Side-chain replacements in a nanobody against a HAD family hydrolase

The target is a HAD family hydrolase from Bacillota, possibly one domain of it: MRKKVVIFDWGDTVMRDFSEFSGPMVDWPRVEIIDGIEESLALISSQFITCLASNAGNSNAELMGLALERVGIRGYFTHLFTSKELGYNKPDSNFFKEIISRIGVNPSECIMIGNDYERDIVSSKMAGMETILYTEKRIEEPKQLADFVIRSMNDLIHLLNTWGD

The starting nanobody, numbered sequentially along its chain, is: QVQLAESGGGLVQAGGSLRLSCAASGRAVRWLEMGWFRQAPGKERDFVAGINIKNGRTYYADSVKGRFTITRDNYKNTLYLQMDSLKPEDTAVYYCKGIAVDPVTKEVYEVWGQGTLVTVSS

Folding the sequences together gives this model.
Amino acid sequence: MRKKVVIFDWGDTVMRDFSEFSGPMVDWPRVEIIDGIEESLALISSQFITCLASNAGNSNAELMGLALERVGIRGYFTHLFTSKELGYNKPDSNFFKEIISRIGVNPSECIMIGNDYERDIVSSKMAGMETILYTEKRIEEPKQLADFVIRSMNDLIHLLNTWGD
Amino acid sequence: QVQLAESGGGLVQAGGSLRLSCAASGRAVRWLEMGWFRQAPGKERDFVAGINIKNGRTYYADSVKGRFTITRDNYKNTLYLQMDSLKPEDTAVYYCKGIAVDPVTKEVYEVWGQGTLVTVSS
């Protein structure tokens, strides 16, 4: 199946979610990307439409974009969505259904990459997407609705060949 | 759990040929890609050749195109590198690499062999 769109979660998938800070991430004293994400985004964005999708607690798409500018990776994303723009929150499957409607693609053409099994993986799989769970921890039990599990963003390049034809 | 083991290295004269083998053993896994890398003394490990397991497409470093051929025997679970028209510059330790997916956890990871030495004398 040929893929067209790669969707990333924001916190602890693209940028580190520091629990000690509050308010919009753009205003935090320190922001940090996840190791290997920039290299992976550079390769992926050259071949696929890239989307960032978050349940934004304190941010909307504009504020999320400014946080991405602070770390120099805004340019790798074609679309920025939060629950504020979409009207739904993960794990409600309508979150992802609204995204595919706005982009104009089929769910089978989409890949969701996220760190939260229930919010990112189960919900996007139920919407009909291919799923990649990112976790820095070893897992020993099956994450049945994750099509792949990676422990490093550097491993995304190994999956690129499965996305095209 | 899964292991890759290379064989077929040795000493060969310039212009000669060798065939390297890489056998997978241990726990069964799903392979996404497999390939060969080499490392000459004092140099970084360089890509040589690769194969996408799903579609069978092959890829080669420019320095070996037309001289080296990567193949895979799915029945024997063995990866091969046929090396023809060998040059002294091909002298290196050759490593087999695979990208594996755990069939239960779906975890994606790299597997490397221990390497086999190829020496090409002039």

All structures and outcomes here are computed predictions, and none has been tested experimentally.

With V108L+E110I, the binder may well bind the target much less avidly, according to the prediction. In CDR3, V108 lies against target strand residues F148 and I150 and forms a backbone hydrogen bond with target V149. Leucine keeps that bond but trades F148 for D155, H158 and L159 on the target helix. Meanwhile I110 cannot make the hydrogen bond that E110 makes to target H158, and only grazes the ring. The extra reach of leucine apparently does not make up for these losses. The starting design remains the incumbent.

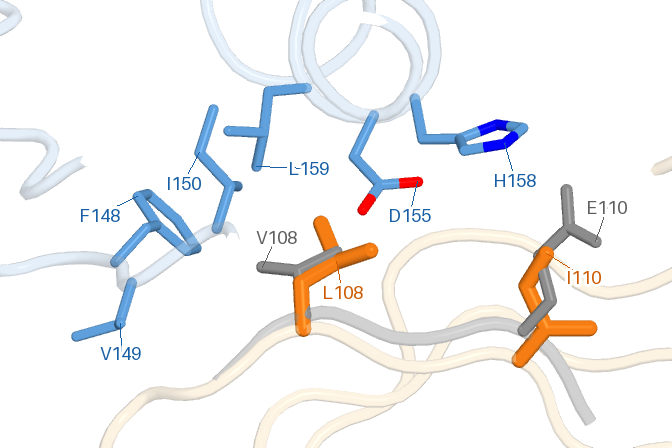
V108L+E110I near target F148, I150 and H158, with old side chains gray, new ones orange and target residues blue. In every panel, a dashed line is a polar contact in that particular model; a bond that most other predictions lack is treated as absent in the text.

Here N52T+T105V+V108E is predicted to lower binding sharply. In the incumbent, N52 of CDR2 brushes target N161, and T105 of CDR3 rests on target I139. The mutant cannot be placed reliably, so its contacts are unknown. One plausible cost is the charge that E108 would bring to the nonpolar target residues F148 and I150. The mutant is dropped.

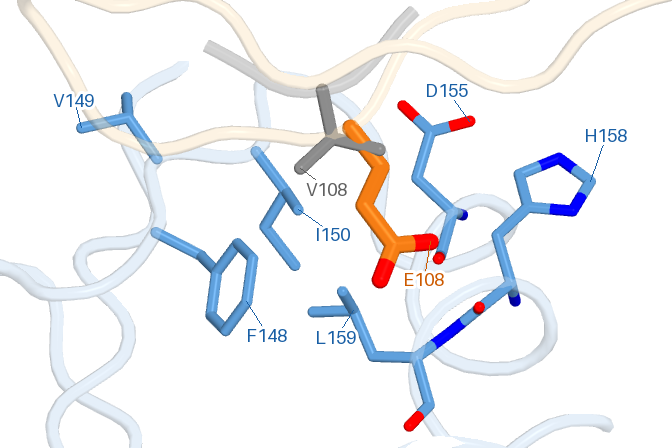
V108E laid onto the earlier design's pose, near target F148, I150 and L159.

For this binder, L32F+I99L is expected to hinder binding. In CDR1, F32 keeps leucine's contact with target F148 and adds L159, while L99 in CDR3 still meets target H158. Nearby, binder E33 switches its hydrogen bond from target N161 to H158, and binder E110 loses its bond to H158. The new shapes may disturb these polar partners, and the incumbent stays.

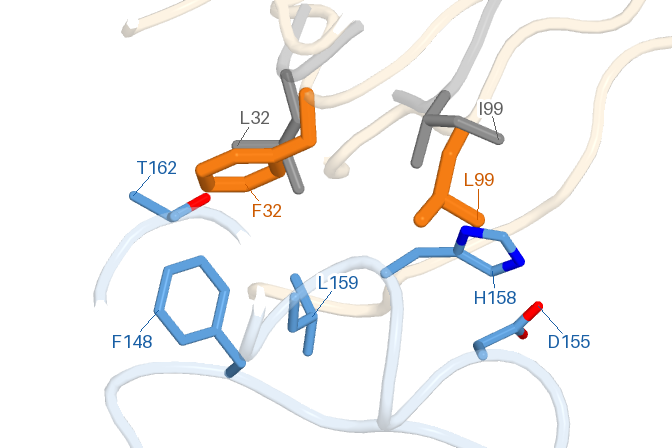
L32F+I99L beside target F148, H158 and L159.

With R30A+I99P, the modelled binder may well hold the target less avidly. R30 in CDR1 lies against target F148, whereas the short alanine finds no lasting partner. P99 still touches target H158, but binder L32 shifts from F148 to H158. Uncovering the aromatic ring may be costly, as may proline's restriction of the CDR3 backbone. Neither replacement is kept.

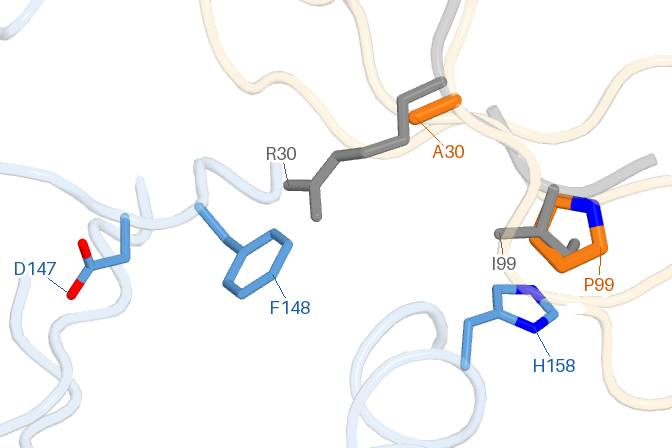
R30A+I99P with target D147, F148 and H158.

Here R30S+E107Y+E110Y greatly lowers predicted binding. The mutant replaces the arginine on target F148, a CDR3 glutamate that skims target V149 and R151, and the glutamate bonded to target H158. No trustworthy pose emerges, so we cannot tell whether lost contacts or bulky tyrosines matter more. The incumbent stands.

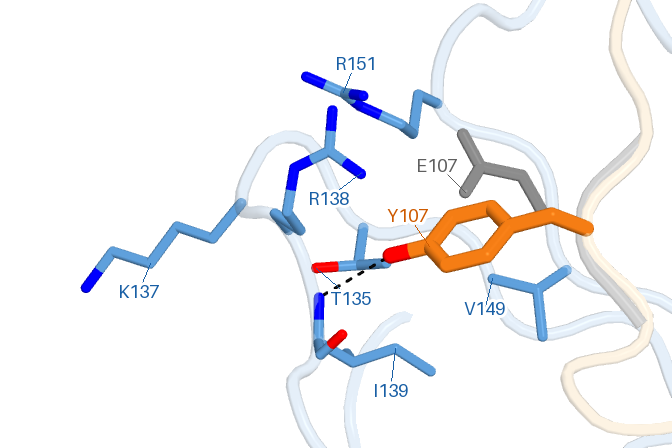
E107Y near target I139, V149 and R151.

For this binder, N52T+V104W+K106R is predicted to help binding. T52 settles against target N161, which asparagine only brushes. In CDR3, W104 keeps valine's contact with target P142 and adds a hydrogen bond to the backbone of E140. R106 gives up lysine's contact with target F148, but preserves the backbone bond to V149 and adds hydrogen bonds to the backbone of K143, Q144 and A146. Tryptophan and arginine both carry donors suited to a loop's exposed carbonyls, which may explain the gain. All three replacements enter the new incumbent.

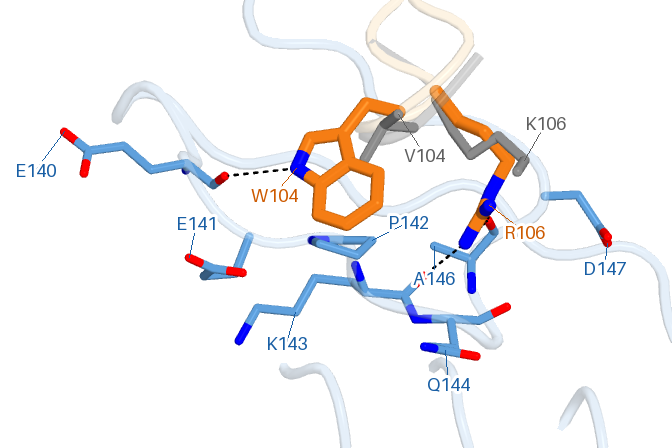
V104W+K106R along target E140, P142, K143, Q144 and A146.

With E33I+T105D+R106I, the prediction is for far less avid binding. Isoleucine side chains can reproduce neither the hydrogen bond from E33 to target N161 nor those from R106 to the target loop, and D105 would put a charge by target I139. These explanations are tentative because the mutant has no dependable pose. It is set aside.

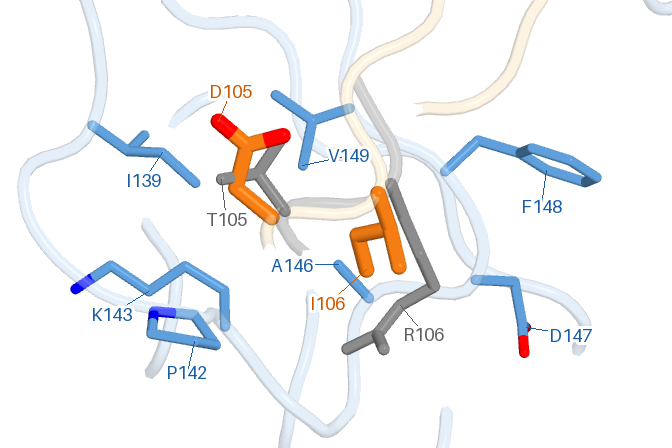
T105D+R106I near target I139, K143, A146 and D147.

Here L32T+R106N keeps computed binding about steady. T32 touches target F148 as leucine does. N106 retains the bonds to the target backbone at A146 and V149, loses those at K143 and Q144, and picks up contact with F148. Binder E33 and Y59 also gain packing against target N161. A shorter donor thus seems workable at 106, at least in this combination, but the incumbent is retained.

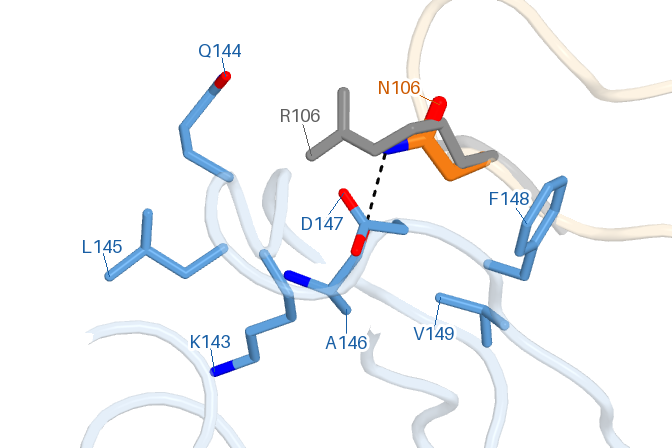
R106N beside target K143, Q144, A146 and F148.

For this binder, L32V+K97R helps binding in the model. The smaller V32 leaves target F148 and sits against T162 on the helix. At the base of CDR3, R97 only grazes target H158, as lysine does. Binder Y59 gains contact with target N161 and binder E107 with target V149, while E110 loses its hydrogen bond to H158. A better seating on the helix is possible, though the contacts do not single out a cause. This mutant becomes the incumbent.

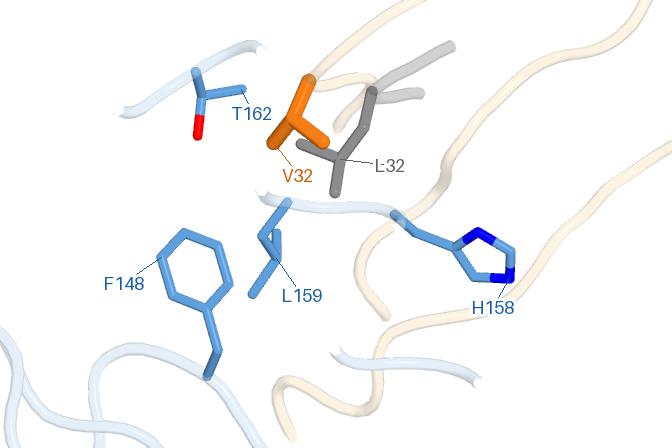
L32V among target F148, H158, L159 and T162.

With V32L+R97K+I99V, the binder is expected to bind less avidly. L32 returns from target T162 to F148, K97 stays marginal, and the shorter V99 still touches target H158. The two reversions undo the preceding step, so the loss cannot be pinned on I99V. Notice that binder E110 regains its hydrogen bond to H158: that bond alone does not secure a better prediction. The incumbent is unchanged.

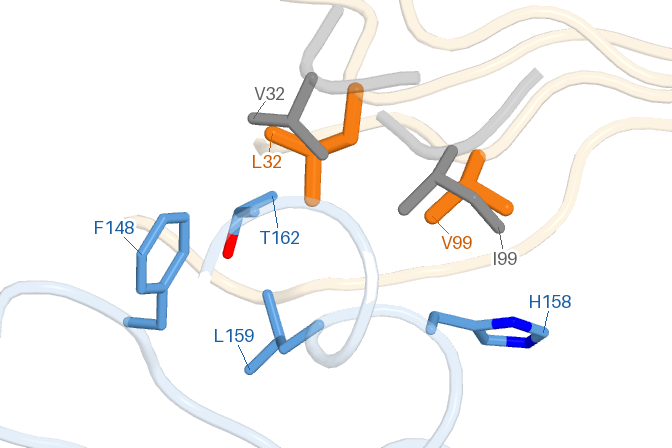
V32L+I99V near target F148, H158 and T162.

Here I99R+E110L is predicted to lower binding substantially. R99 keeps isoleucine's contact with target H158, adds a hydrogen bond to it and forms a salt bridge with target D155. However, L110 loses glutamate's hold on H158, binder E33 and Y59 lose interactions with target N161, and binder R106 loses its bond to target Q144. An attractive new charge pair may be outweighed by disruption around it, and the mutant is discarded.

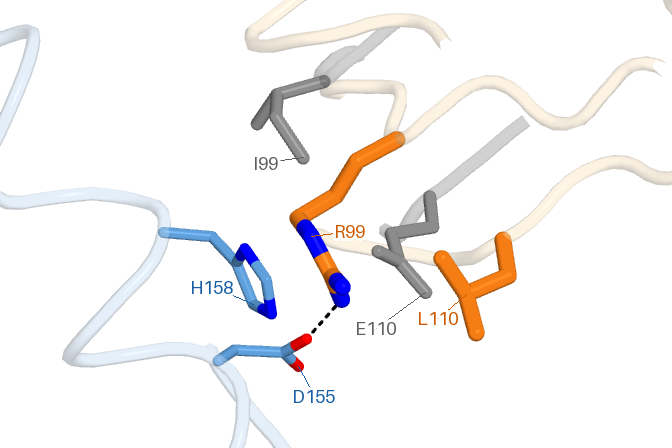
I99R+E110L with target D155 and H158.

For this binder, E33D+N55G is computed to help binding. D33 gives up glutamate's hydrogen bond to target N161 and only brushes N161 and T162. In CDR2, G55 all but loses asparagine's contact with target D165, while binder R57 gains contact with target G164. Smaller residues may let CDR2 settle against the end of the helix, although the contacts alone scarcely explain the gain. Both replacements are carried into the new incumbent.

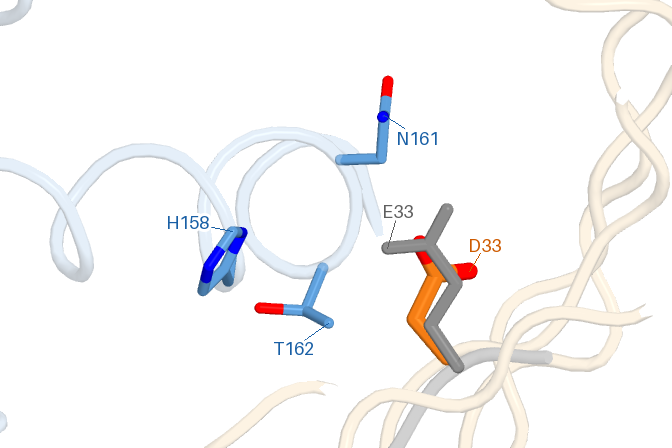
E33D beside target H158, N161 and T162.

With D33R+R97K+I99V, the modelled binder may well bind far less avidly. R33 reaches further than aspartate, touching target H158 and T162 and hydrogen bonding to the H158 backbone. V99 stays on H158, K97 has no persistent contact, and binder V32 loses target T162. The long arginine may crowd out its neighbor, but the other two replacements also occur together in an earlier weaker mutant. The incumbent stays.

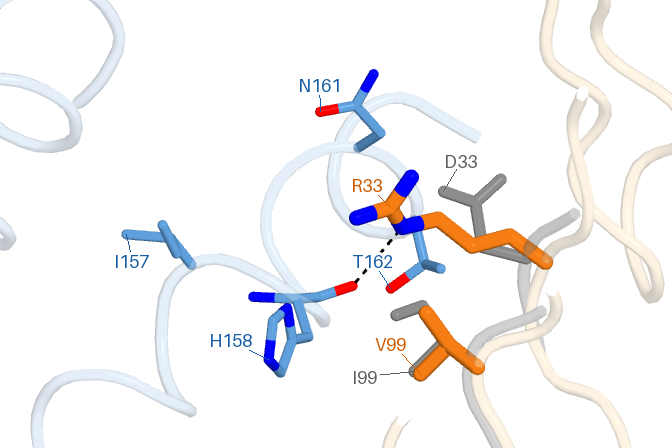
D33R+I99V near target H158, N161 and T162.

Here D33E+T52N+R57I markedly lowers expected binding. E33 recovers its hydrogen bond to target N161, and N52 exchanges threonine's packing for a bond to that residue's backbone. I57 loses arginine's bond to the N161 backbone and its contact with target G164, merely skimming D165. Since E33 and N52 both occur in earlier incumbents, losing R57 is a plausible cause, though it is not isolated. The mutant is not adopted.

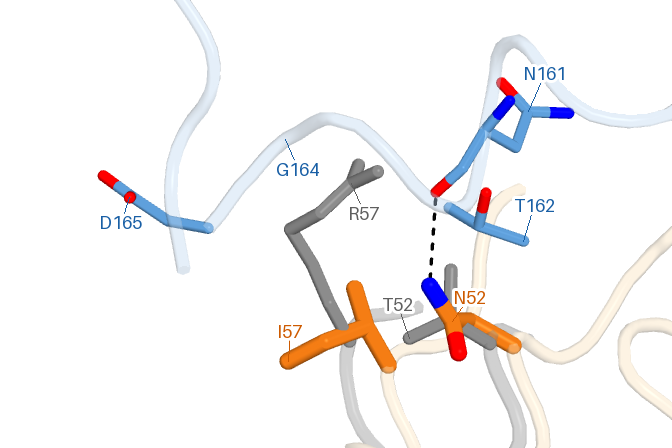
T52N+R57I with target N161, G164 and D165.

For this binder, W104M+R106E is predicted to hinder binding severely. In the incumbent, W104 covers target P142 and R106 donates hydrogen bonds to the backbone of target Q144 and A146. Methionine lacks the flat ring, and glutamate would present a negative charge to those carbonyls and nearby target D147. With no reliable pose for the mutant, this remains an inference. The incumbent is kept.

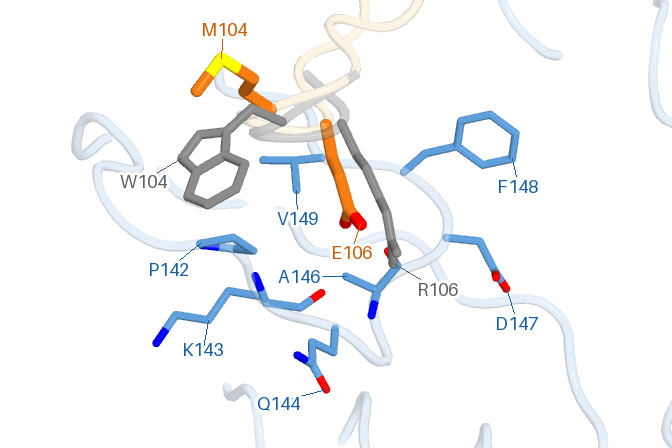
W104M+R106E laid onto the earlier design's pose, near target P142, Q144, A146 and D147.

The best design overall carries L32V+E33D+N52T+N55G+K97R+V104W+K106R and is predicted to bind far better than the start, with a confidently modelled interface. Its sequence is: QVQLAESGGGLVQAGGSLRLSCAASGRAVRWVDMGWFRQAPGKERDFVAGITIKGGRTYYADSVKGRFTITRDNYKNTLYLQMDSLKPEDTAVYYCRGIAVDPWTREVYEVWGQGTLVTVSS

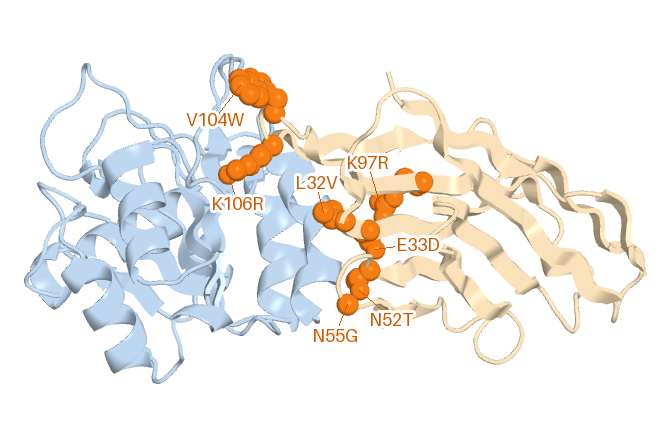
The whole final complex, with the target pale blue, the binder pale orange and side chains that differ from the start as orange spheres.

The predictions favor a CDR3 that pairs with the target strand, with the backbones of binder residues 106 and 108 bonded to target V149. Nonpolar V101 and V108 cover target F148, and V108 also meets I150 and L159. Along the target loop, they favor a broad ring at binder position 104 over P142, threonine at 105 against I139, and a hydrogen-bond donor at 106, either arginine or possibly asparagine.

On the target helix, the predictions favor binder I99 and E110 against H158, compact V32 against T162, and T52, R57 and Y59 around N161, with short residues at 33 and 55. They disfavor mutants with new acidic side chains at 105, 106 or 108, added bulk at 32 or 33, or aliphatic side chains at 57, 106 or 110. Because replacements always come in groups here, these preferences are firmer for combinations than for single positions.